# Mutating an antibody against a Bacillaceae transcriptional regulator

The starting antibody Fv covers a largely helical surface of a Bacillaceae transcriptional regulator, where lysines and glutamates surround a patch of leucine and isoleucine. A structure prediction model supplies every structure and outcome here; nothing is measured.

Target: MYYYGERKPLKERMEEKEKEILGVIAKLLKKGNHPPSVREITRAAGMNSTSTTFEYLKRLQKKGLIDWEPKKIRTLKIIKKESSAE

Starting Fv: VH: EVQLQQSGAELVKPGASVKISCKASGYRFAIYIMNWVKQSRGKSLEWIGYIFPVFDSTNYNQRFKGKATLTVDKSSSTAYIQLNSLTSEDSAVYYCARGDISKGYAMDYWGQGTSVTVSS VL: DIVMTQTTSSLSASLGDRVTISCRASQDIDDDLNWYQQKPDGTVKLLLYYASRLQSGVPSRFSGSGSGTDYSLTISNLEPEDIATYYCQQTDNTPYTFGGGTKLEIK

In silico complex, binder last:
């Protein structure tokens, strides 16, 4: 049966999760006045493991999509430095 | 400053194909989505789809699957839309528009539009 | 598909007026609603995102309100450069759909 044609390679599945988590971060930042914790992101994304969530955050950071202060995840932000200057 | 510069107007015959370019500058091209939007004369705006360059991924409005193909050239910061098998229903202005995930995917900067006219 | 409805297709007002443009979504879109201005020359720009947040460089006479399915754009102190067509758009779910537009004319 051709349902296997819909199964994506591992890399693509991980990148789909990265995009999902990015969307979750955007939504949490929209509703809150503070950066979310890894635990809040994990819960909002329907995931079970904060360590797995943090690995996805590092992937997003390496791609330049998000950033935070070293060891201070509560400074997490979506990068938009090239947006209009003041 | 963010700028999106689109290629010039097209006058083409039915059945032909056309490829419109959208050259981006003033921001990190790879980390923002690029939308394409159609507007027929006297009509509303219609979302065609977007491409997300850092993930090499696309999301299409089902109505445009098979009609439109979205691509990018990251090295030149240029997005493209190819429209195939053109008919008079494809005559429209086509816009590229940058999408910002931190603004709920709002299209915060738009190209000037490219007019496509399909004449019989 | 989420249907976005702007029941007023055109509207005339005088300089200095306050005008309100309505937009209704066929389901709750959780404030994922954007407003765009299209000038007569075809130029499009973002006015508001997340229903009520003002895009950089947009005059404060533009404001947005609403939630759930019912949203509105208000323009206070109408100026000549506000002659344009105004579109709402939802970005809650793909396909991202636009309202039919409301053309604003100055009497």
């Amino acid at each position: 049966m051709y349902y296997y044609g819909e199964r994506k390679p591992l890399k693509e599945r991980m990148e789909e999760k990265e995009k999902e988590i990015l969307g979750v971060i955007a939504k949490l930042l929209k509703k809150g006045n503070h950066p979310p914790s890894v635990r809040e992101i994990t819960r909002a994304a329907g995931m079970n493991s904060t360590s797995t969530t943090f690995e996805y955050l590092k992937r997003l950071q390496k791609k330049g999509l998000i950033d935070w202060e070293p060891k201070k995840i509560r400074t997490l932000k979506i990068i938009k430095k090239e947006s209009s200057a003041e | 400053e963010v700028q999106l510069q689109q290629s010039g107007a097209e006058l083409v015959k039915p059945g032909a194909s056309v490829k419109i370019s959208c050259k981006a500058s003033g921001y990190r091209f790879a980390i923002y989505i690029m939308n394409w939007v159609k507007q027929s004369r006297g009509k509303s705006l219609e979302w065609i789809g977007y491409i997300f360059p850092v993930f090499d991924s696309t999301n299409y409005n089902q109505r445009f699957k098979g009609k439109a193909t979205l691509t990018v050239d990251k090295s030149s910061s240029t997005a493209y839309i190819q429209l195939n098998s053109l008919t008079s229903e494809d005559s429209a202005v086509y816009y590229c528009a940058r999408g910002d995930i931190s603004k709920g995917y709002a299209m915060d900067y738009w190209g000037q539009g490219t007019s496509v006219t399909v004449s019989s | 598909d989420i249907v976005m409805t702007q029941t007023t297709s055109s509207l005339s007002a005088s300089l200095g007026d306050r005008v309100t443009i309505s937009c209704r979504a066929s389901q709750d879109i959780d404030d994922d609603l954007n407003w765009y201005q299209q000038k007569p020359d075809g130029t499009v720009k973002l006015l508001l995102y997340y229903a009520s947040r003002l895009q950089s460089g947009v005059p404060s006479r533009f404001s947005g309100s609403g939630s759930g399915t019912d949203y509105s754009l208000t323009i206070s102190n109408l100026e000549p450069e506000d002659i344009a067509t105004y579109y709402c758009q939802q970005t809650d779910n793909t396909p991202y759909t636009f309202g039919g537009g409301t053309k604003l004319e100055i009497k």

Numbering is sequential along each chain. Antibody residues are marked VH or VL, and unmarked residues are the target's. Each step mutates the template, the best design so far.

## Step 1: VH Phe52 to Gly, VL Asp30 to Glu, VL Asp31 to Gly

Q: What follows from two glycines and a longer acid in CDR-H2 and CDR-L1?

A: Predicted affinity falls sharply, and the model cannot place the variant reliably. In the template, VH Phe52 rests on Leu22 and Leu65, VL Asp30 forms salt bridges with Lys27, Lys30 and Lys31, and VL Asp31 grazes Lys30. Losing the ring's hydrophobic contact is one plausible cause.

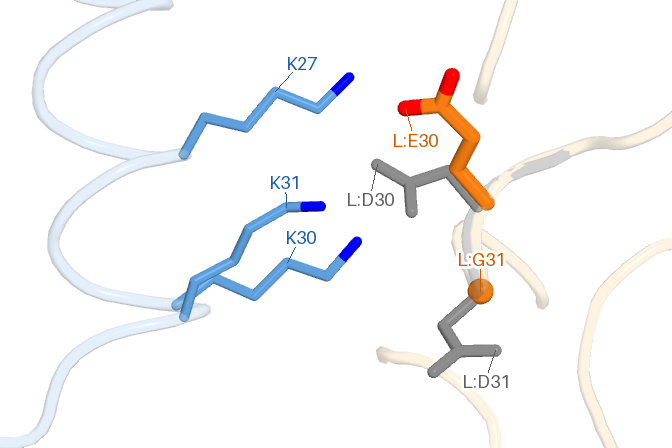
VL Asp30 to Glu and VL Asp31 to Gly, overlaid on the template's pose near Lys27, Lys30 and Lys31, with old side chains gray, new ones orange and target residues blue. Throughout, dashed lines are the polar contacts of just the one model drawn; only those that persist from model to model count as bonds in the text.

## Step 2: VH Tyr32 to Gln, VH Phe55 to Asn

Q: How do amides compare with rings in CDR-H1 and CDR-H2?

A: They are expected to reduce affinity greatly, and no dependable pose emerges. VH Tyr32 only brushes Ile79 and Lys80, but VH Phe55 lies against Glu15, Glu18, Lys19, Lys63 and Leu65. Asparagine is probably too small and polar to cover that surface.

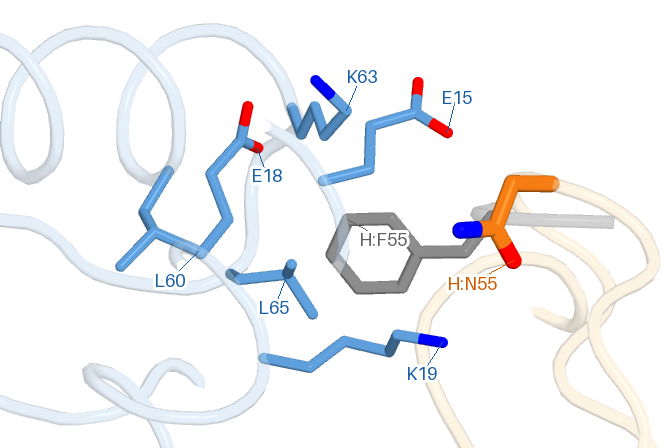
VH Phe55 to Asn, overlaid on the template's pose near Glu18, Lys19 and Lys63.

## Step 3: VH Ser57 to Gln, VL Ser56 to Asn

Q: What happens when serines in CDR-H2 and CDR-L2 become amides?

A: Predicted affinity drops steeply, leaving the pose uncertain. VH Ser57 hydrogen-bonds to Lys19, whereas VL Ser56 has no lasting contact. That suggests the longer side chain fits poorly at VH 57.

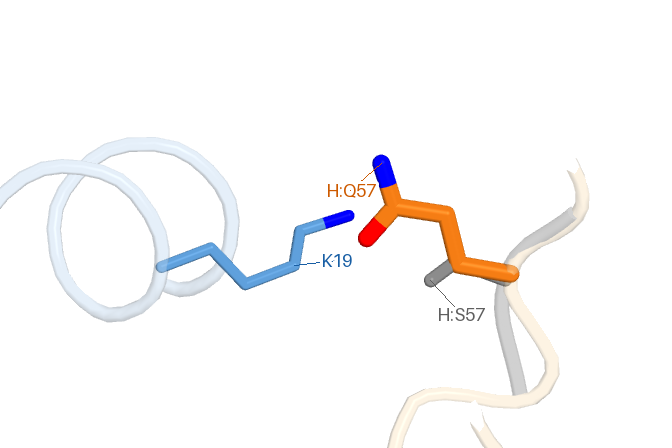
VH Ser57 to Gln, overlaid on the template's pose beside Lys19.

## Step 4: VH Ser102 to Asp, VL Asp30 to Lys

Q: What do an added acid in CDR-H3 and a charge reversal in CDR-L1 do?

A: A large loss of affinity is predicted, with no trustworthy pose. VL Lys30 would face the lysines that pair with the template's aspartate, probably repelling them. VH Ser102 touches the hydrophobic Ile78, where a charge may also be unwelcome.

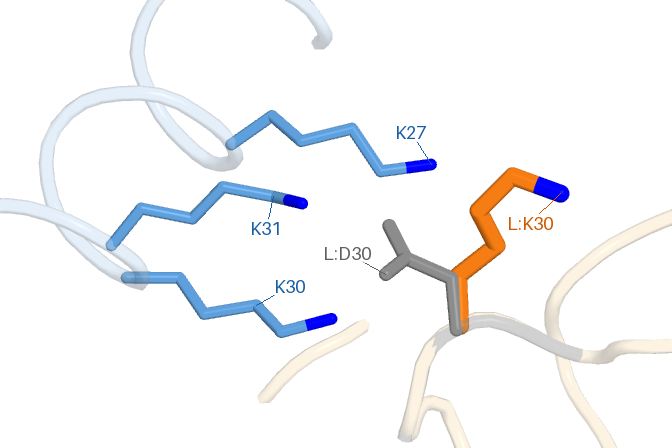
VL Asp30 to Lys, overlaid on the template's pose near Lys27, Lys30 and Lys31.

## Step 5: VH Tyr32 to Leu, VH Phe55 to Tyr

Q: What comes of removing a ring from CDR-H1 and adding a hydroxyl in CDR-H2?

A: Predicted affinity rises, and this variant becomes the template. VH Tyr55 keeps the phenylalanine's packing and adds a hydrogen bond to Glu18, while VH Phe52 gains contact with Lys19. VH Leu32 makes no stable contact, so the hydroxyl is the likelier contributor, though it is not tested alone.

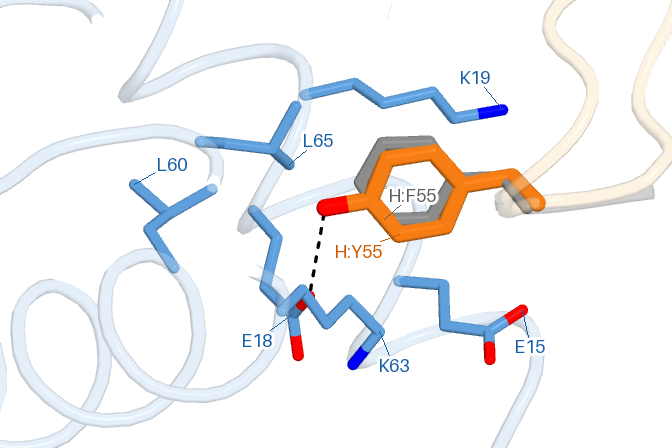
VH Phe55 to Tyr among Glu15, Glu18, Lys19 and Lys63.

## Step 6: VH Gly26 to Asp, VH Arg28 to Pro

Q: How does CDR-H1 respond to an acid and a proline?

A: Predicted affinity is essentially unchanged, and the template stays. The faint contacts of VH Gly26 with Glu82 and Ser84 disappear, as does the packing of VH Arg28 on Lys81, while VH Ile31 picks up Gly64. These changes may be minor or may cancel.

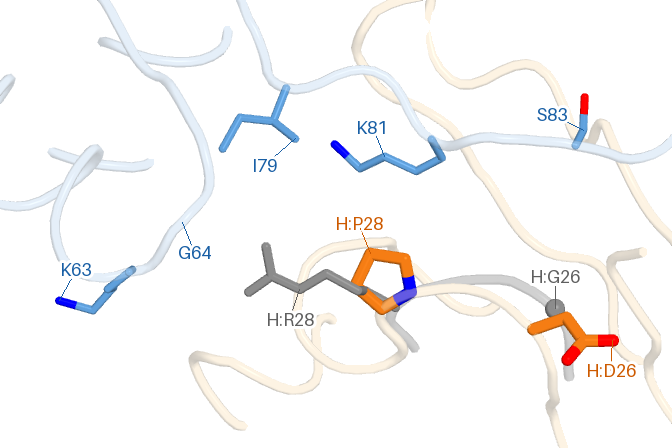
VH Arg28 to Pro and VH Gly26 to Asp near Gly64, Lys81 and Ser83.

## Step 7: VH Tyr55 to Arg, VL Tyr50 to Arg

Q: How do arginines compare with tyrosines in CDR-H2 and CDR-L2?

A: Predicted affinity falls a long way, and the docking becomes unreliable. In the template, VH Tyr55 touches Lys19 and Lys63, and VL Tyr50 leans on Lys30. Rings can pack along a lysine's hydrocarbon stem, whereas arginines probably bring repulsion.

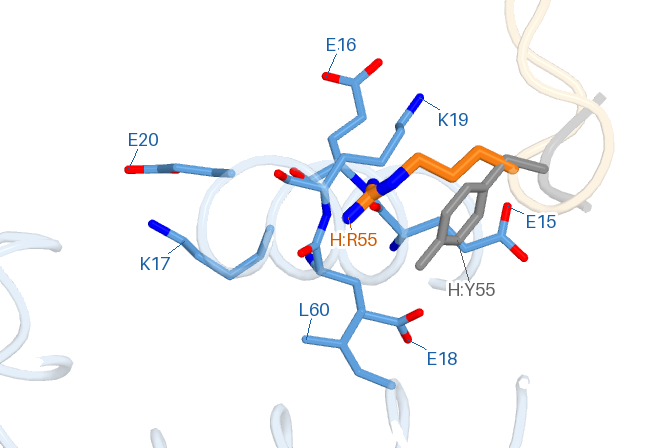
VH Tyr55 to Arg, overlaid on the template's pose near Glu15, Glu18 and Lys19.

## Step 8: VH Tyr27 to Asn, VH Tyr55 to Glu

Q: What about an amide in CDR-H1 with an acid in CDR-H2?

A: This pair is expected to reduce affinity severely, and its pose is unresolved. VH Tyr27 hardly reaches Lys81, so suspicion falls on VH 55. Glutamate there gives up the ring and would sit near Glu15 and Glu18.

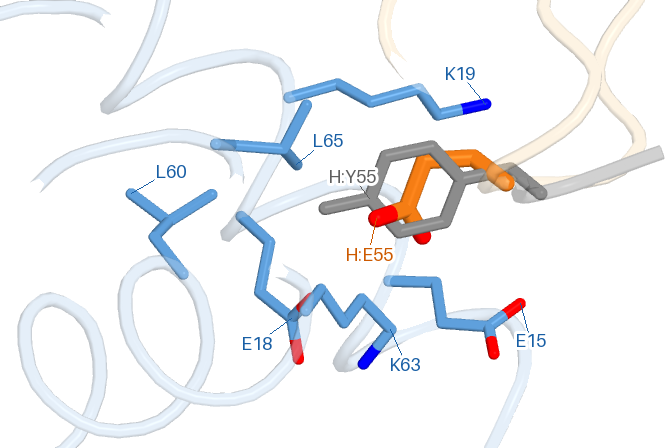
VH Tyr55 to Glu, overlaid on the template's pose near Glu15, Glu18 and Lys19.

## Step 9: VH Asp100 to Tyr, VH Ile101 to Val, VH Lys103 to Asp

Q: What results from reshaping CDR-H3 and moving its charges?

A: The combination is expected to enhance affinity and becomes the template. VH 100 and VH 103 previously had no regular partners. Now VH Tyr100 packs against Ile78 and Lys81 and hydrogen-bonds to the Ile79 backbone, while VH Asp103 and VH Asp108 form salt bridges with Lys81. VH Val101 keeps Leu22 and adds Ile78.

The new grip apparently outweighs VH Phe52 leaving Leu22, and VL Asp30 and VL Asp32 losing their salt bridges to Lys30.

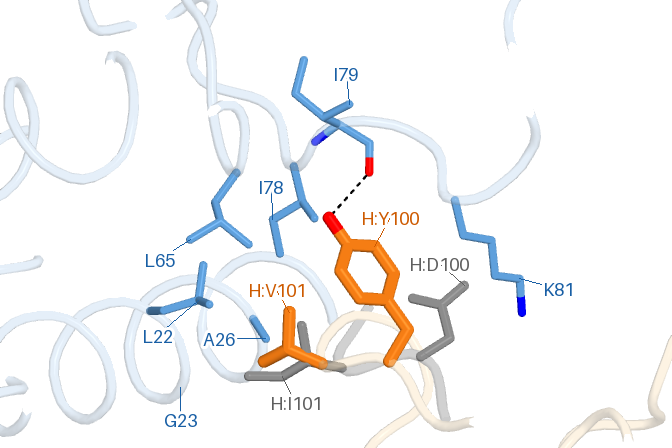
VH Ile101 to Val and VH Asp100 to Tyr near Leu22, Ile78, Ile79 and Lys81.

## Step 10: VH Tyr105 to His, VL Tyr50 to Lys

Q: What is the effect of replacing tyrosines in CDR-H3 and CDR-L2?

A: Predicted affinity falls. VL 50 loses its packing on Lys30, VH 105 its slight touch on Leu22, and VH Arg28 its hold on Ile79 and Lys81. The VL salt bridges to Lys30 return but seemingly do not compensate. As in step 7, a positive charge may suit VL 50 poorly.

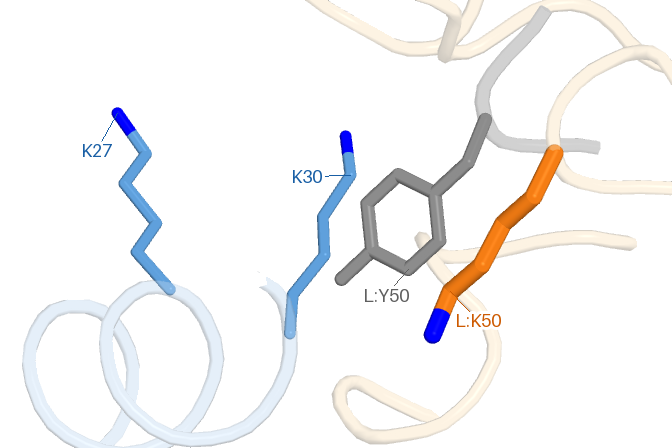
VL Tyr50 to Lys near Lys27 and Lys30.

## Step 11: VH Phe52 to His, VH Val101 to Leu, VH Asp103 to Pro

Q: How does histidine in CDR-H2 fare with leucine and proline in CDR-H3?

A: Predicted affinity plunges, and no convincing pose is found. Proline cannot keep the salt bridge to Lys81, leucine may fit differently against Leu22 and Ile78, and histidine offers Lys19 and Leu65 a more polar ring. Any of these could be responsible.

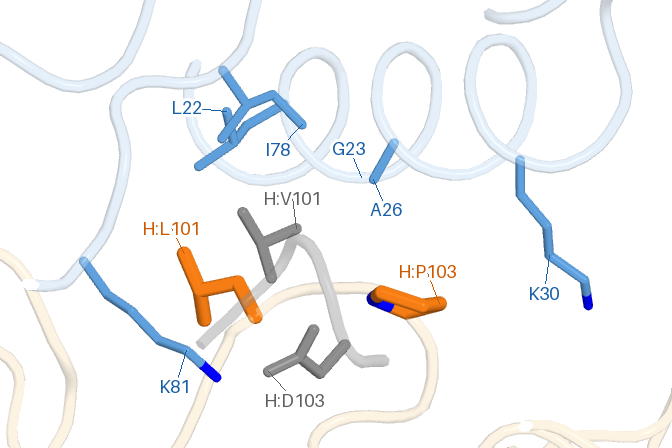
VH Val101 to Leu and VH Asp103 to Pro, overlaid on the template's pose near Leu22, Ile78 and Lys81.

## Step 12: VH Ile31 to Val, VH Ser57 to Glu

Q: What do a shorter hydrophobe in CDR-H1 and an acid in CDR-H2 bring?

A: They are expected to reduce affinity greatly. VH Glu57 turns the hydrogen bond to Lys19 into a salt bridge, but VH Val31 keeps only Leu65, losing Ile79, and VH Arg28 releases Ile79 and Lys81. The contacts do not fully explain so large a drop.

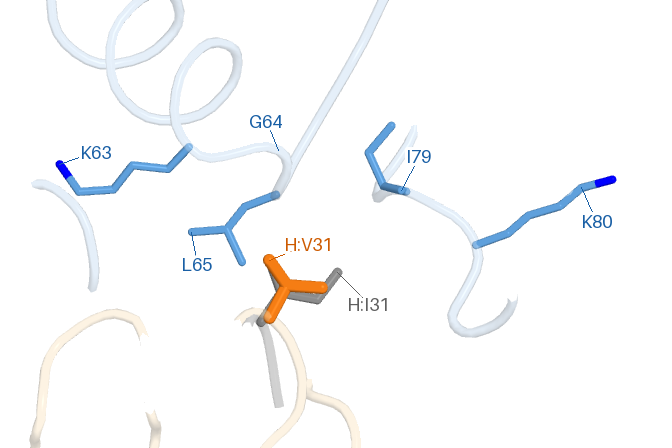
VH Ile31 to Val near Leu65 and Ile79.

## Step 13: VH Tyr55 to Arg, VH Arg98 to Gln

Q: What if CDR-H2 gains an arginine while CDR-H3 loses one?

A: Predicted affinity falls heavily, with the pose in doubt. Glutamine at VH 98 would remove both a like charge near Lys81 and a salt bridge to Glu82. VH Arg55, shared with step 7, again looks a poor substitute for the ring.

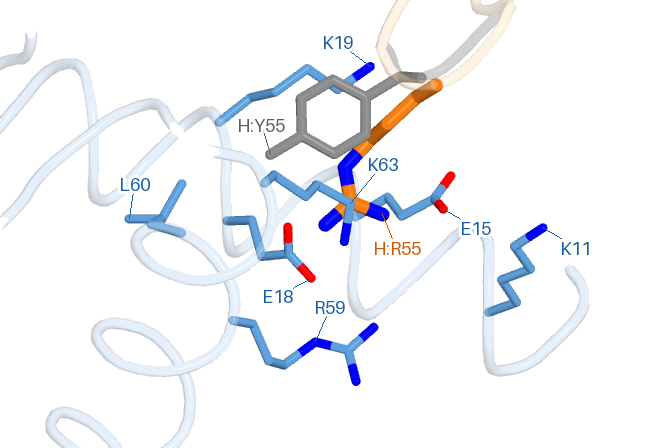
VH Tyr55 to Arg, overlaid on the template's pose near Glu18, Lys19 and Lys63.

## Step 14: VH Ile33 to Ser, VH Val101 to Ile

Q: What happens with serine in CDR-H1 and isoleucine back in CDR-H3?

A: Predicted affinity declines. VH Ile101 adds Ala26 to its contacts with Leu22 and Ile78, but VH Arg28 loses Lys81, and VL Asp30 trades Lys27 for Lys30. Neither residue at VH 33 holds the target, so any effect there is presumably indirect, perhaps through loop support.

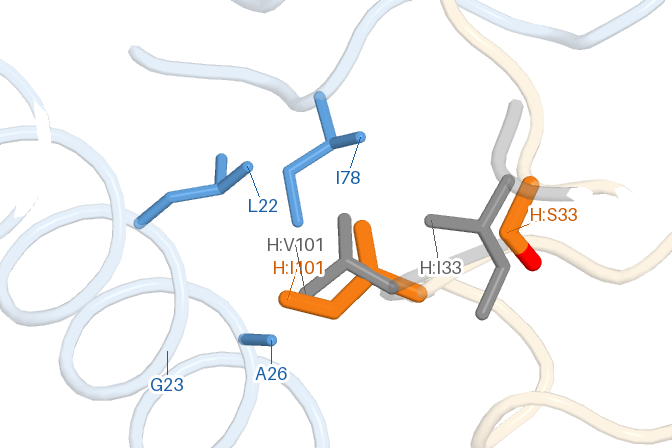
VH Val101 to Ile and VH Ile33 to Ser near Leu22, Ala26 and Ile78.

## Step 15: VH Tyr27 to Ile, VH Leu32 to Tyr

Q: What comes of shifting a tyrosine within CDR-H1?

A: Predicted affinity rises, giving a new template. VH Leu32 had come to rest on Lys81; tyrosine keeps that contact and hydrogen-bonds to Glu82's side chain and backbone. VH Ile27 packs on Glu82, which its predecessor only skimmed. VH Val2 reaches Ser83 and Ser84, and VH Arg28 exchanges Ile79 and Lys81 for the Gly64 backbone. Together the mutations appear to secure the target's tail.

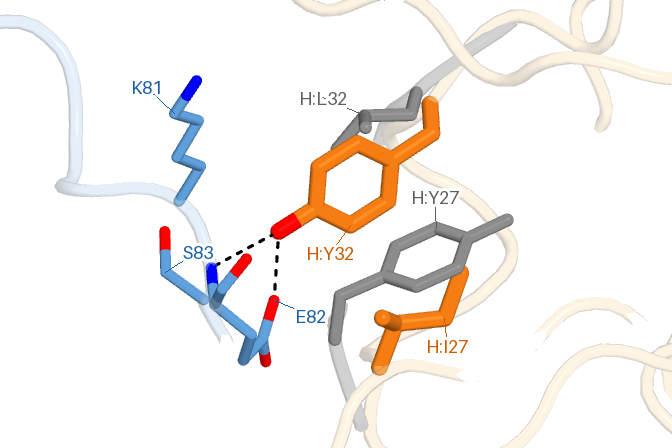
VH Leu32 to Tyr and VH Tyr27 to Ile near Lys81, Glu82 and Ser83.

## What the predictions favor

The best design comes from step 15, with a confidently modelled interface and predicted affinity far above the start. It carries VH Ile27, VH Tyr55, VH Tyr100, VH Val101 and VH Asp103, with VH Tyr32 restored and VL unchanged.

Final Fv: VH: EVQLQQSGAELVKPGASVKISCKASGIRFAIYIMNWVKQSRGKSLEWIGYIFPVYDSTNYNQRFKGKATLTVDKSSSTAYIQLNSLTSEDSAVYYCARGYVSDGYAMDYWGQGTSVTVSS VL: DIVMTQTTSSLSASLGDRVTISCRASQDIDDDLNWYQQKPDGTVKLLLYYASRLQSGVPSRFSGSGSGTDYSLTISNLEPEDIATYYCQQTDNTPYTFGGGTKLEIK

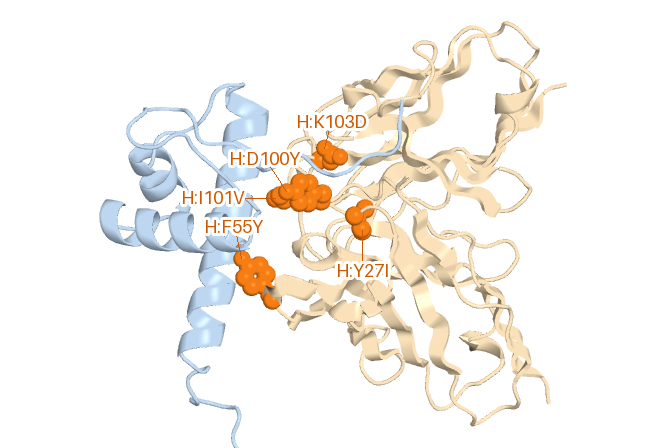
The final complex, with the target pale blue, the binder pale orange and side chains that differ from the start as orange spheres.

No mutation is tested alone, so individual preferences are inferences. The predictions favor rings at VH 52 and VH 55 against Lys19, with tyrosine at VH 55 also bonding to Glu18, and a small serine at VH 57. The hydrophobic patch suits VH Ile31 on Leu65 and VH Val101 on Leu22 and Ile78. The stretch from Ile78 to Glu82 suits tyrosines at VH 32 and VH 100, with aspartates at VH 103 and VH 108 meeting Lys81. Lys27, Lys30 and Lys31 favor aspartates at VL 30, VL 32 and VL 92, alongside the ring of VL Tyr50.

The predictions argue against removing the CDR-H2 rings, lengthening VH 57, or placing positive charge at VL 30, VL 50 or VH 55.